User: The target is a metal-sulfur cluster assembly factor from Actinomycetota: MTVVDQDDIREAMKQVDDPELGINVVDLGLLYEVRVDEGTGKVDLDMTLTSMGCPLTDQIIADVRKFVEPLDGVTAVDVNWVWDPPWGPDKMTDDGKLMMKVMGYG
The starting binder is an antibody Fv: VH: EVQLVQSGAEVKKPGSSVKVSCKASGGTISNYYISWVRQAPGQGLEWMGAIIPFVDGTNYAQKFQGRVTITADESTSTAYMELSSLRSEDTAVYYCARLTLFFDYFDYWGQGTLVTVSS VL: NFMLTQPHSVSESPGKTVTISCTRSSGSSVGFYIQWYQQRPGSAPTTVIYEDTKRLSGVPDRFSGSIDSSSNSASLTISGLKTEDEADYYCQSYDYFSQVDIFGGGTKLTVL

Co-folded model of the target and the binder:
Amino acid sequence: MTVVDQDDIREAMKQVDDPELGINVVDLGLLYEVRVDEGTGKVDLDMTLTSMGCPLTDQIIADVRKFVEPLDGVTAVDVNWVWDPPWGPDKMTDDGKLMMKVMGYG
Amino acid sequence: EVQLVQSGAEVKKPGSSVKVSCKASGGTISNYYISWVRQAPGQGLEWMGAIIPFVDGTNYAQKFQGRVTITADESTSTAYMELSSLRSEDTAVYYCARLTLFFDYFDYWGQGTLVTVSS
Amino acid sequence: NFMLTQPHSVSESPGKTVTISCTRSSGSSVGFYIQWYQQRPGSAPTTVIYEDTKRLSGVPDRFSGSIDSSSNSASLTISGLKTEDEADYYCQSYDYFSQVDIFGGGTKLTVL
């Protein structure tokens, strides 16, 4: 039985973009927690958004499933939306901050 | 030690343009914002715009869009701010300031350049 | 864009403690990195506090920054006030969605 690594899930999640910003959810700091049930291969993701009113959560969930469910050892993936702590720019990686800063320059 | 050294004070007539330079000595501008911030007499700090020389990209405050042009010459480590169609309310001290791409504070400020617009 | 609102002036006696507030008009102040600058007359601003609470090297430890989520504000606190602390103080934050720097209106500190 293959046990999926959290690092592999985080790497796959770099292919999931915030559809309004065009930046992946990992660099934006929108992925708060990854939990893997090693007995079942079920993956639970605690995720947030840059604002609670985002109408595009279904698109994000679809992309999460697209890139995470094919991973060897994954049987299911669920997204749990969390709002505490509230998101702020301090959650972004350095690459996320750079991408956000340069997007208005042109 | 990094210093941002700006060009000297200028007196201009309404309707003309001014170009202020900001040279980094002891450092580089390539991987930094260079921002321009002005301060009218007795007033607060007002952000005008910035350049990221590495990507040759600029962003301007809406108030100044169409009148301000910010450029940089990486080979001389110098940034420039040109403000056109000057009015008396453009009388201010103009500062350049450097900010890293990964932090949100200005680590070095120029000494300021007084631009006086009078008829 | 959001706005940062500061009191126009504050005053206090040498040796006492003063707090200067910086209130954000929209969104949460938590995690949005507030900076504080000191500006003496005739001089360029200098950095005192960055990333809400961190002192720049060389800044005395009597200067401190804090965030209060309940009032959506940041504060600069100066304890053991000295006459040399008399200056204008500005808060600043970066708006990552419009890519502009936002300054508060400034607070004149008088040490009486």
């Amino acid at each position: 039985m293959t046990v999926v690594d959290q690092d592999d899930i985080r790497e796959a999640m770099k292919q999931v973009d915030d559809p309004e910003l065009g930046i992946n959810v990992v660099d934006l700091g929108l992925l708060y927690e990854v939990r893997v049930d090693e007995g079942t291969g079920k993956v639970d993701l605690d995720m947030t958004l840059t604002s609670m009113g985002c109408p595009l959560t279904d698109q994000i969930i679809a992309d999460v499933r697209k890139f995470v469910e094919p991973l060897d050892g994954v049987t299911a993936v669920d997204v749990n939306w969390v709002w505490d702590p509230p998101w702020g720019p301090d959650k972004m990686t350095d690459d996320g901050k750079l991408m956000m800063k340069v997007m208005g320059y042109g | 030690e990094v210093q941002l050294v700006q060009s000297g004070a200028e007196v201009k007539k309404p309707g003309s343009s001014v170009k202020v330079s900001c040279k980094a000595s002891g450092g580089t501008i390539s991987n930094y914002y260079i921002s321009w911030v002005r301060q009218a007499p007795g007033q607060g700090l007002e952000w005008m715009g910035a350049i990221i020389p590495f990507v040759d990209g600029t962003n301007y405050a809406q108030k100044f869009q169409g009148r301000v042009t910010i450029t940089a010459d990486e080979s001389t480590s110098t940034a420039y701010m040109e403000l056109s169609s000057l009015r008396s309310e453009d009388t201010a001290v103009y500062y350049c300031a450097r900010l890293t791409l990964f932090f949100d504070y200005f680590d070095y400020w120029g000494q300021g350049t007084l631009v006086t617009v009078s008829s | 864009n959001f706005m940062l609102t500061q009191p126009h002036s504050v005053s206090e006696s040498p040796g006492k403690t003063v707090t200067i507030s910086c209130t954000r008009s929209s969104g949460s102040s938590v995690g949005f990195y507030i900076q504080w600058y000191q500006q003496r007359p005739g001089s360029a601003p200098t950095t005192v506090i960055y990333e809400d609470t961190k002192r720049l090297s060389g800044v005395p430890d009597r200067f401190s920054g804090s965030i209060d989520s309940s009032s959506n504000s940041a504060s600069l606190t100066i304890s053991g006030l000295k006459t040399e602390d008399e200056a204008d103080y500005y808060c600043q934050s970066y708006d990552y969605f419009s890519q502009v720097d936002i300054f508060g209106g400034g607070t004149k500190l008088t040490v009486l």
Where do they meet?

Model: Mainly along the target's C-terminal stretch, from W87 to Y105. Structures and binding effects alike are computed from a model of the interface, and none is measured. Binder residues are marked HC or LC, for heavy or light chain, and numbered sequentially along each chain; unmarked residues are the target's.

K101 is central: it forms a salt bridge with HC D104, hydrogen-bonds to the CDR-H3 backbone and lies against LC Y94 and LC Y96. The light chain also covers a largely nonpolar patch including W87, P89, M92 and M100, while CDR-H1 and CDR-H2 gather around Y105.

User: Is the HC Y33R mutant a stronger binder than the starting baseline?

Model: No, it is predicted to be far weaker. The CDR-H1 tyrosine rests against K101 and Y105, and with arginine there is no reliable bound structure. Placing a positive charge beside K101 is a plausible cause.

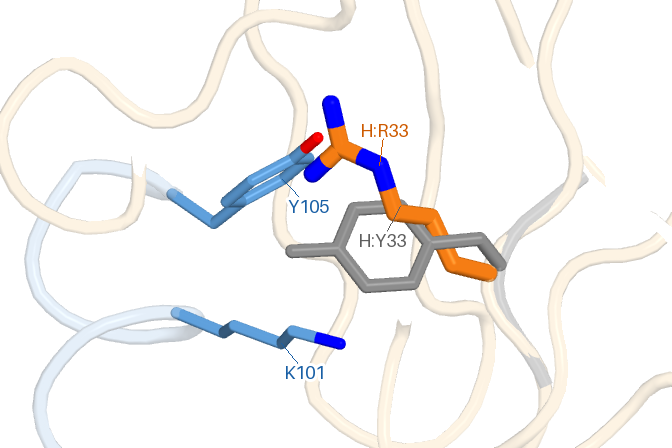
HC Y33R overlaid on the baseline pose near K101 and Y105, with the old side chain gray, the new one orange and target residues blue. Each close-up shows one of several predicted models, with close polar atoms joined by dashes; the description keeps to bonds found in a majority of the models.

User: If the binder carries HC N59V, does binding get stronger?

Model: No, it is expected to weaken sharply. This CDR-H2 asparagine lies against Y105, and the mutant cannot be placed with confidence. Valine branches close to the backbone and may fit this spot poorly.

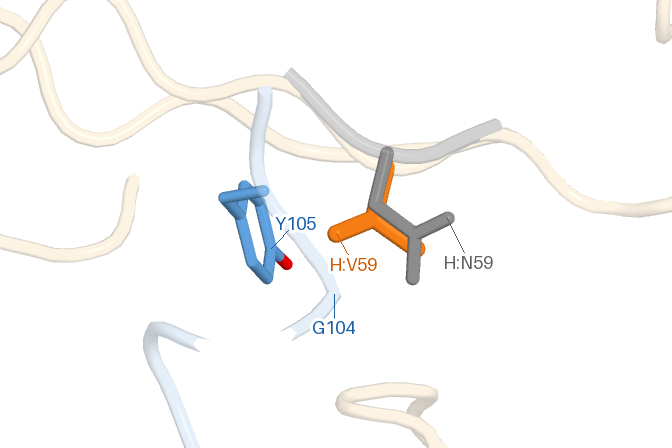
HC N59V overlaid on the baseline pose, beside G104 and Y105.

User: Do HC Y33R, LC F32Y and LC F97P together make a stronger or a weaker candidate?

Model: Much weaker, the prediction suggests. In the baseline, LC F32 meets G88 and P89, and LC F97 covers T50, W87 and M100; the mutant has no dependable pose. Proline removes an aromatic face and constrains the loop, but HC Y33R is very damaging alone, so the light-chain edits cannot be judged.

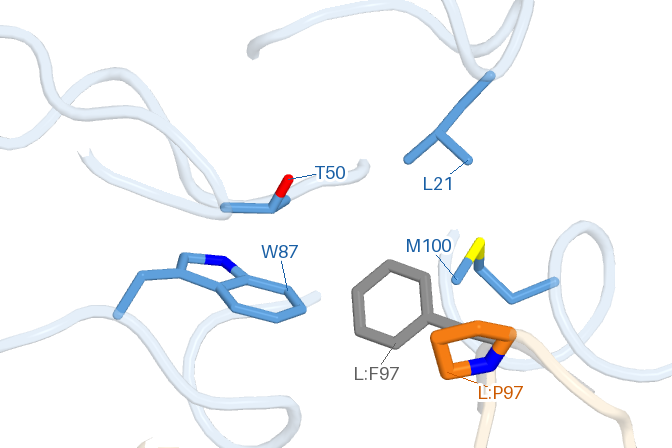
LC F97P overlaid on the baseline pose, with L21, T50, W87 and M100.

User: Assume HC F102T is introduced. Is binding predicted to drop?

Model: No, it is predicted to rise, and this mutant becomes the baseline. Both side chains contact D94 from CDR-H3, and LC Q99 gains a hydrogen bond to the K101 backbone. A hydroxyl-bearing residue may be a better neighbor for the charged aspartate than a purely nonpolar ring.

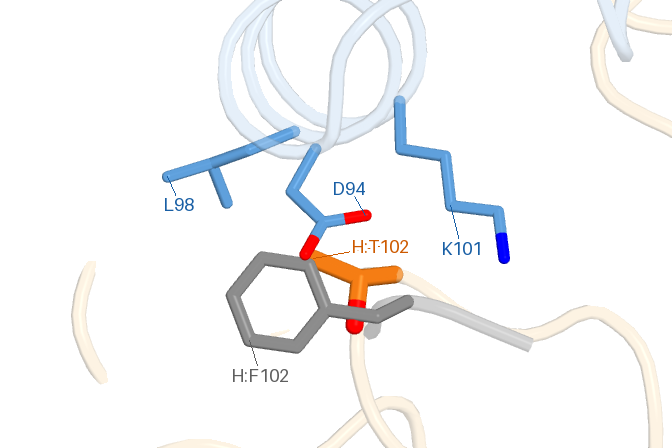
HC F102T with D94, L98 and K101.

User: Is the mutant with HC N59F, HC L101W and HC T102Y stronger than that baseline?

Model: No, it is modelled as equivalent, so the baseline stays. The three positions keep their respective partners, Y105, L98 and D94, and the backbone bond from HC 101 to K101 survives. Nearby, some contacts with Y105 are lost while others form across CDR-H2. These positions seem to have room for large rings, with no net benefit as a set.

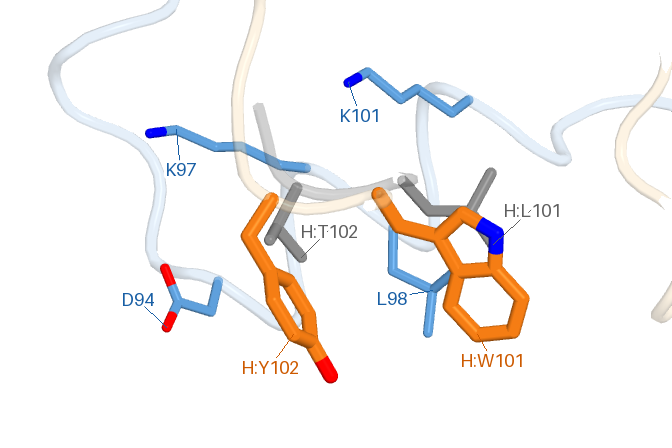
HC L101W and HC T102Y with D94, K97, L98 and K101.

User: With HC Y33Q, does binding get stronger?

Model: No, predicted binding stays about the same, and the edit is not kept. In this baseline the tyrosine only grazes Y105, as does glutamine. Two hydrogen bonds to K101 disappear, while another forms and CDR-H2 adds some packing. The ring appears dispensable here, which suggests that arginine's trouble lies in its charge or length.

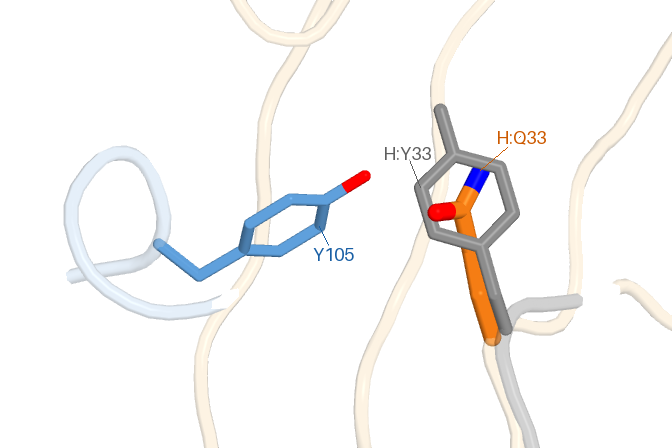
HC Y33Q beside Y105.

User: Is a mutant with HC F54K, HC N59F and LC Q99D a stronger or a weaker candidate?

Model: Far weaker, by prediction, with no trustworthy pose. LC Q99, in CDR-L3, normally hydrogen-bonds to the backbone of M100 and K101; aspartate is shorter and lacks the amide donor. That is a reasonable suspect, since HC F54 hardly reaches V102 and HC N59F is tolerated in another combination, but no edit is isolated.

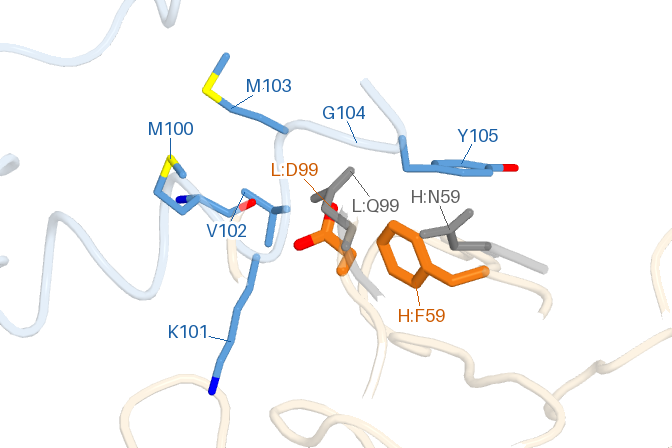
LC Q99D and HC N59F with the target stretch from M100 to Y105.

User: Assume HC L101F, LC Y96I and LC Q99E go in. Is binding predicted to drop?

Model: Yes, it is predicted to drop steeply, and no convincing complex emerges. In the baseline, HC L101 touches L98, while LC Y96 nestles among P89, M92, K97, M100 and K101. Losing that ring could matter, as could swapping the LC Q99 amide for a carboxylate that cannot donate hydrogen bonds.

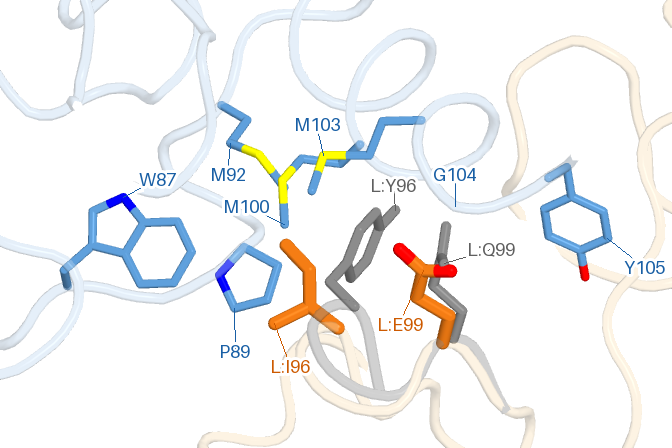
LC Y96I and LC Q99E overlaid on the baseline pose, with W87, P89, M92, M100 and Y105.

User: Is the HC V55D mutant a stronger binder than the baseline?

Model: No, it is computed to be weaker. This CDR-H2 valine just brushes Y105, and aspartate makes no consistent target contact. Although new contacts appear elsewhere, HC L101 and LC Q99 lose their hydrogen bonds to K101. A charge at this edge may shift how the binder sits.

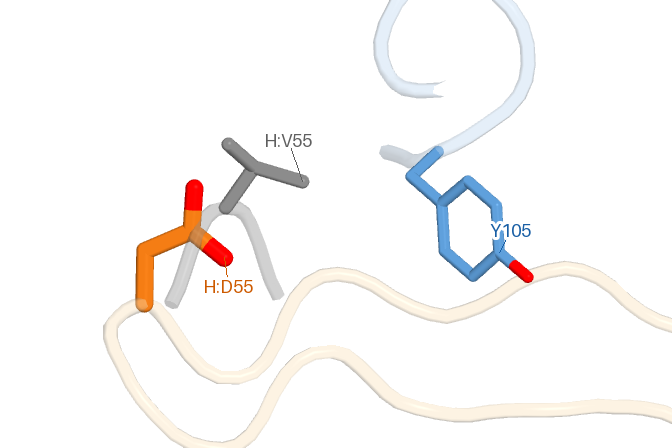
HC V55D near Y105.

User: If the binder carries HC Y33I, LC V30I and LC Y96F, does binding strengthen?

Model: No, it is predicted to weaken instead. HC I33 sits more firmly against Y105, and LC I30 keeps W87 while trading P89 for T50. LC F96 retains the tyrosine's partners except K97, and LC Q99 loses its hold on K101 and Y105. The missing LC Y96 hydroxyl may contribute, though the three effects cannot be separated.

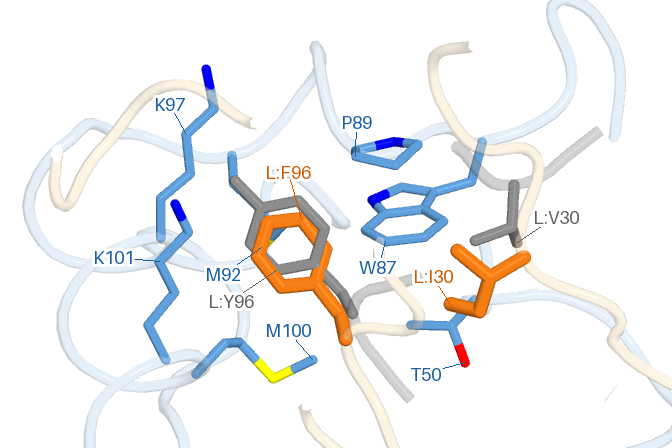
LC Y96F and LC V30I with T50, W87, P89, M92, K97, M100 and K101.

User: Does LC Y96I alone give a stronger or a weaker candidate?

Model: A much weaker one, according to the prediction. The tyrosine spans the surface from P89 and M92 to K101, and replacing it is enough to leave the pose uncertain. A short, branched isoleucine probably cannot fill the space that the long, flat side chain occupies.

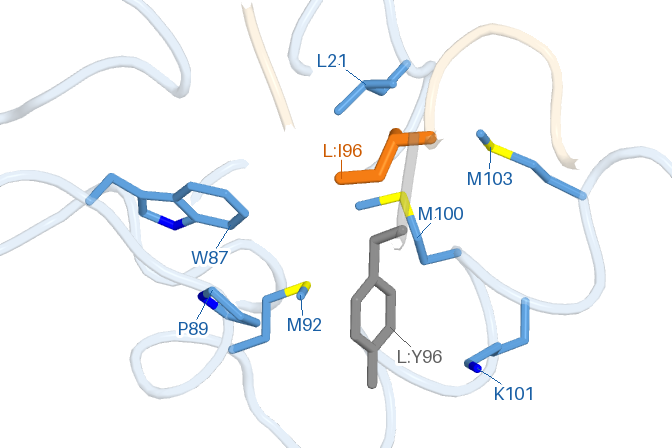
LC Y96I with W87, P89, M92, M100 and K101.

User: Suppose HC G57F, HC F103N and LC Q99Y are introduced. Is binding predicted to fall?

Model: Yes, a large fall is predicted, without a reliable structure to inspect. In the baseline, HC G57 skims Y105 and G106, and HC F103 bonds to K101 through its backbone. Tyrosine is unlikely to reproduce the hydrogen bonds of LC Q99, and either new ring might crowd Y105, but the cause remains open.

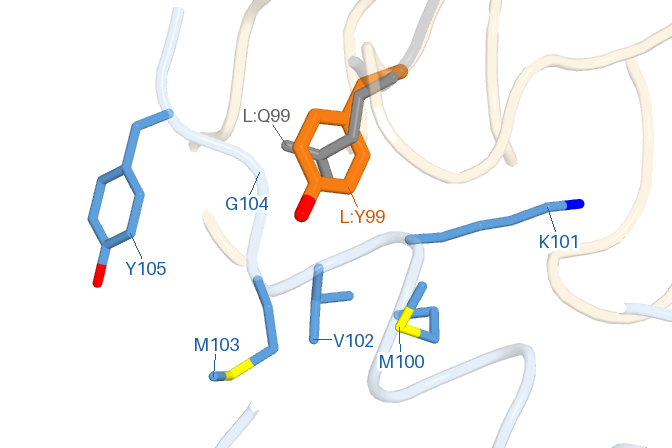
LC Q99Y with the target stretch from M100 to Y105.

User: Is the mutant with HC Y33T, HC D104I and LC Y33S stronger than the baseline?

Model: No, it is modelled as far weaker, and its placement is uncertain. HC Y33 makes little contact, but LC Y33 rests on D90 and HC D104 pairs with K101. Isoleucine cannot form that salt bridge, which plausibly leaves the enclosed lysine without a countercharge, although the other edits may share the blame.

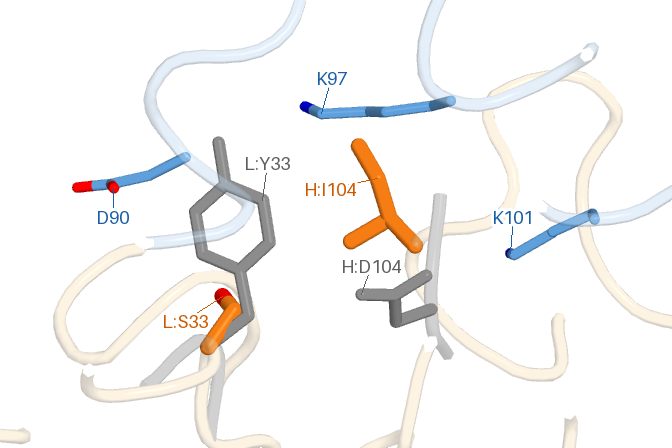
LC Y33S and HC D104I overlaid on the baseline pose, with D90, K97 and K101.

User: If the binder carries HC F103T, does binding get stronger?

Model: Yes, it is expected to strengthen, and the edit joins HC F102T in the baseline. Either residue hydrogen-bonds to K101 through its backbone, and HC T100 now does so too. The benefit may be indirect, with threonine letting CDR-H3 settle more closely around the lysine.

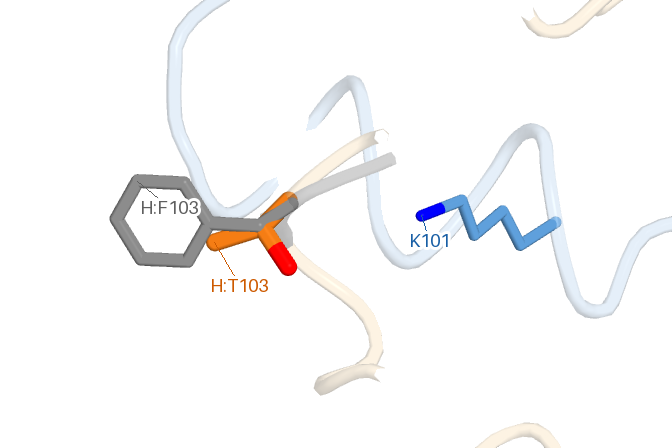
HC F103T beside K101.

User: Do HC G57K, HC L99S and LC G31F make a stronger or a weaker candidate?

Model: Stronger, the prediction indicates, and all three enter the baseline. Where glycine scarcely reaches Y105, HC K57 lies along V102 and hydrogen-bonds to the Y105 backbone, roles suited to lysine's long stem and polar tip. HC S99, like the leucine, only grazes K101. LC F31 gives up glycine's backbone bond with D90 for a light touch on P89, and the HC T100 bond to K101 is lost. The lysine looks the likeliest contributor, but no mutant tests it alone.

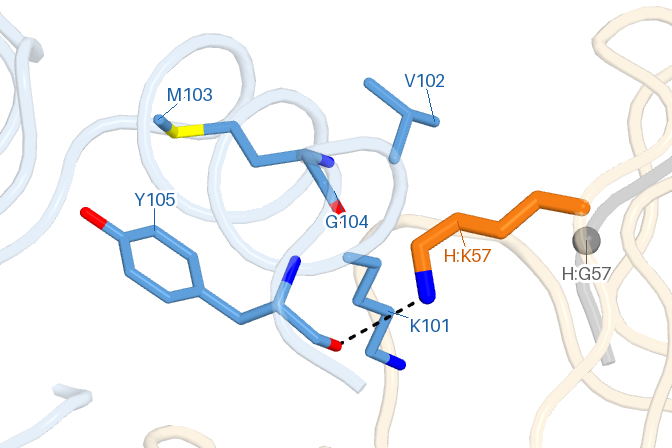
HC G57K with the target stretch from K101 to Y105.

User: Which design is best overall?

Model: The one carrying HC G57K, HC L99S, HC F102T, HC F103T and LC G31F. It is predicted to bind far better than the start, with a confidently modelled interface: VH: EVQLVQSGAEVKKPGSSVKVSCKASGGTISNYYISWVRQAPGQGLEWMGAIIPFVDKTNYAQKFQGRVTITADESTSTAYMELSSLRSEDTAVYYCARSTLTTDYFDYWGQGTLVTVSS VL: NFMLTQPHSVSESPGKTVTISCTRSSGSSVFFYIQWYQQRPGSAPTTVIYEDTKRLSGVPDRFSGSIDSSSNSASLTISGLKTEDEADYYCQSYDYFSQVDIFGGGTKLTVL

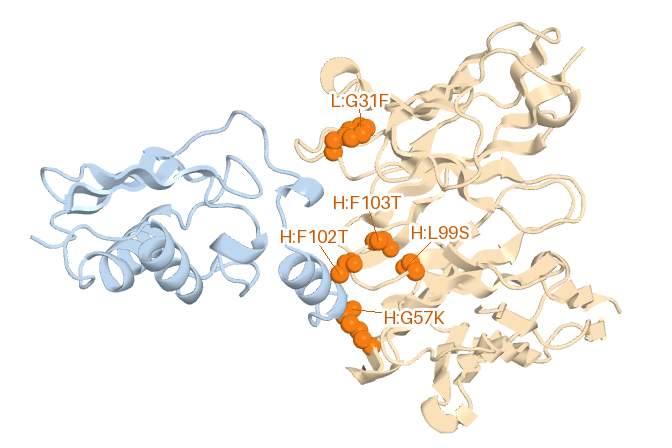
The whole final complex, with the target pale blue, the binder pale orange and side chains that differ from the start as orange spheres.

User: What does this target want from a binder?

Model: The predictions favor surrounding K101 with an acid at HC 104, backbone hydrogen bonding from CDR-H3 and tyrosines at LC 94 and LC 96. They favor aromatics over the patch formed by W87, P89, M92 and M100, with the clearest evidence for LC Y96 and less direct support for LC F97. Glutamine at LC 99 suits the target's exposed backbone, though it and HC D104 are altered only in combinations.

Threonine is preferred to phenylalanine at HC 102 and HC 103. Around V102, the best model uses nonpolar HC I52 and HC V55 together with the long reach of HC K57.

The predictions disfavor arginine at HC 33, valine at HC 59, aspartate at HC 55 and isoleucine at LC 96, as well as the combinations that remove the HC D104 charge or the LC Q99 amide.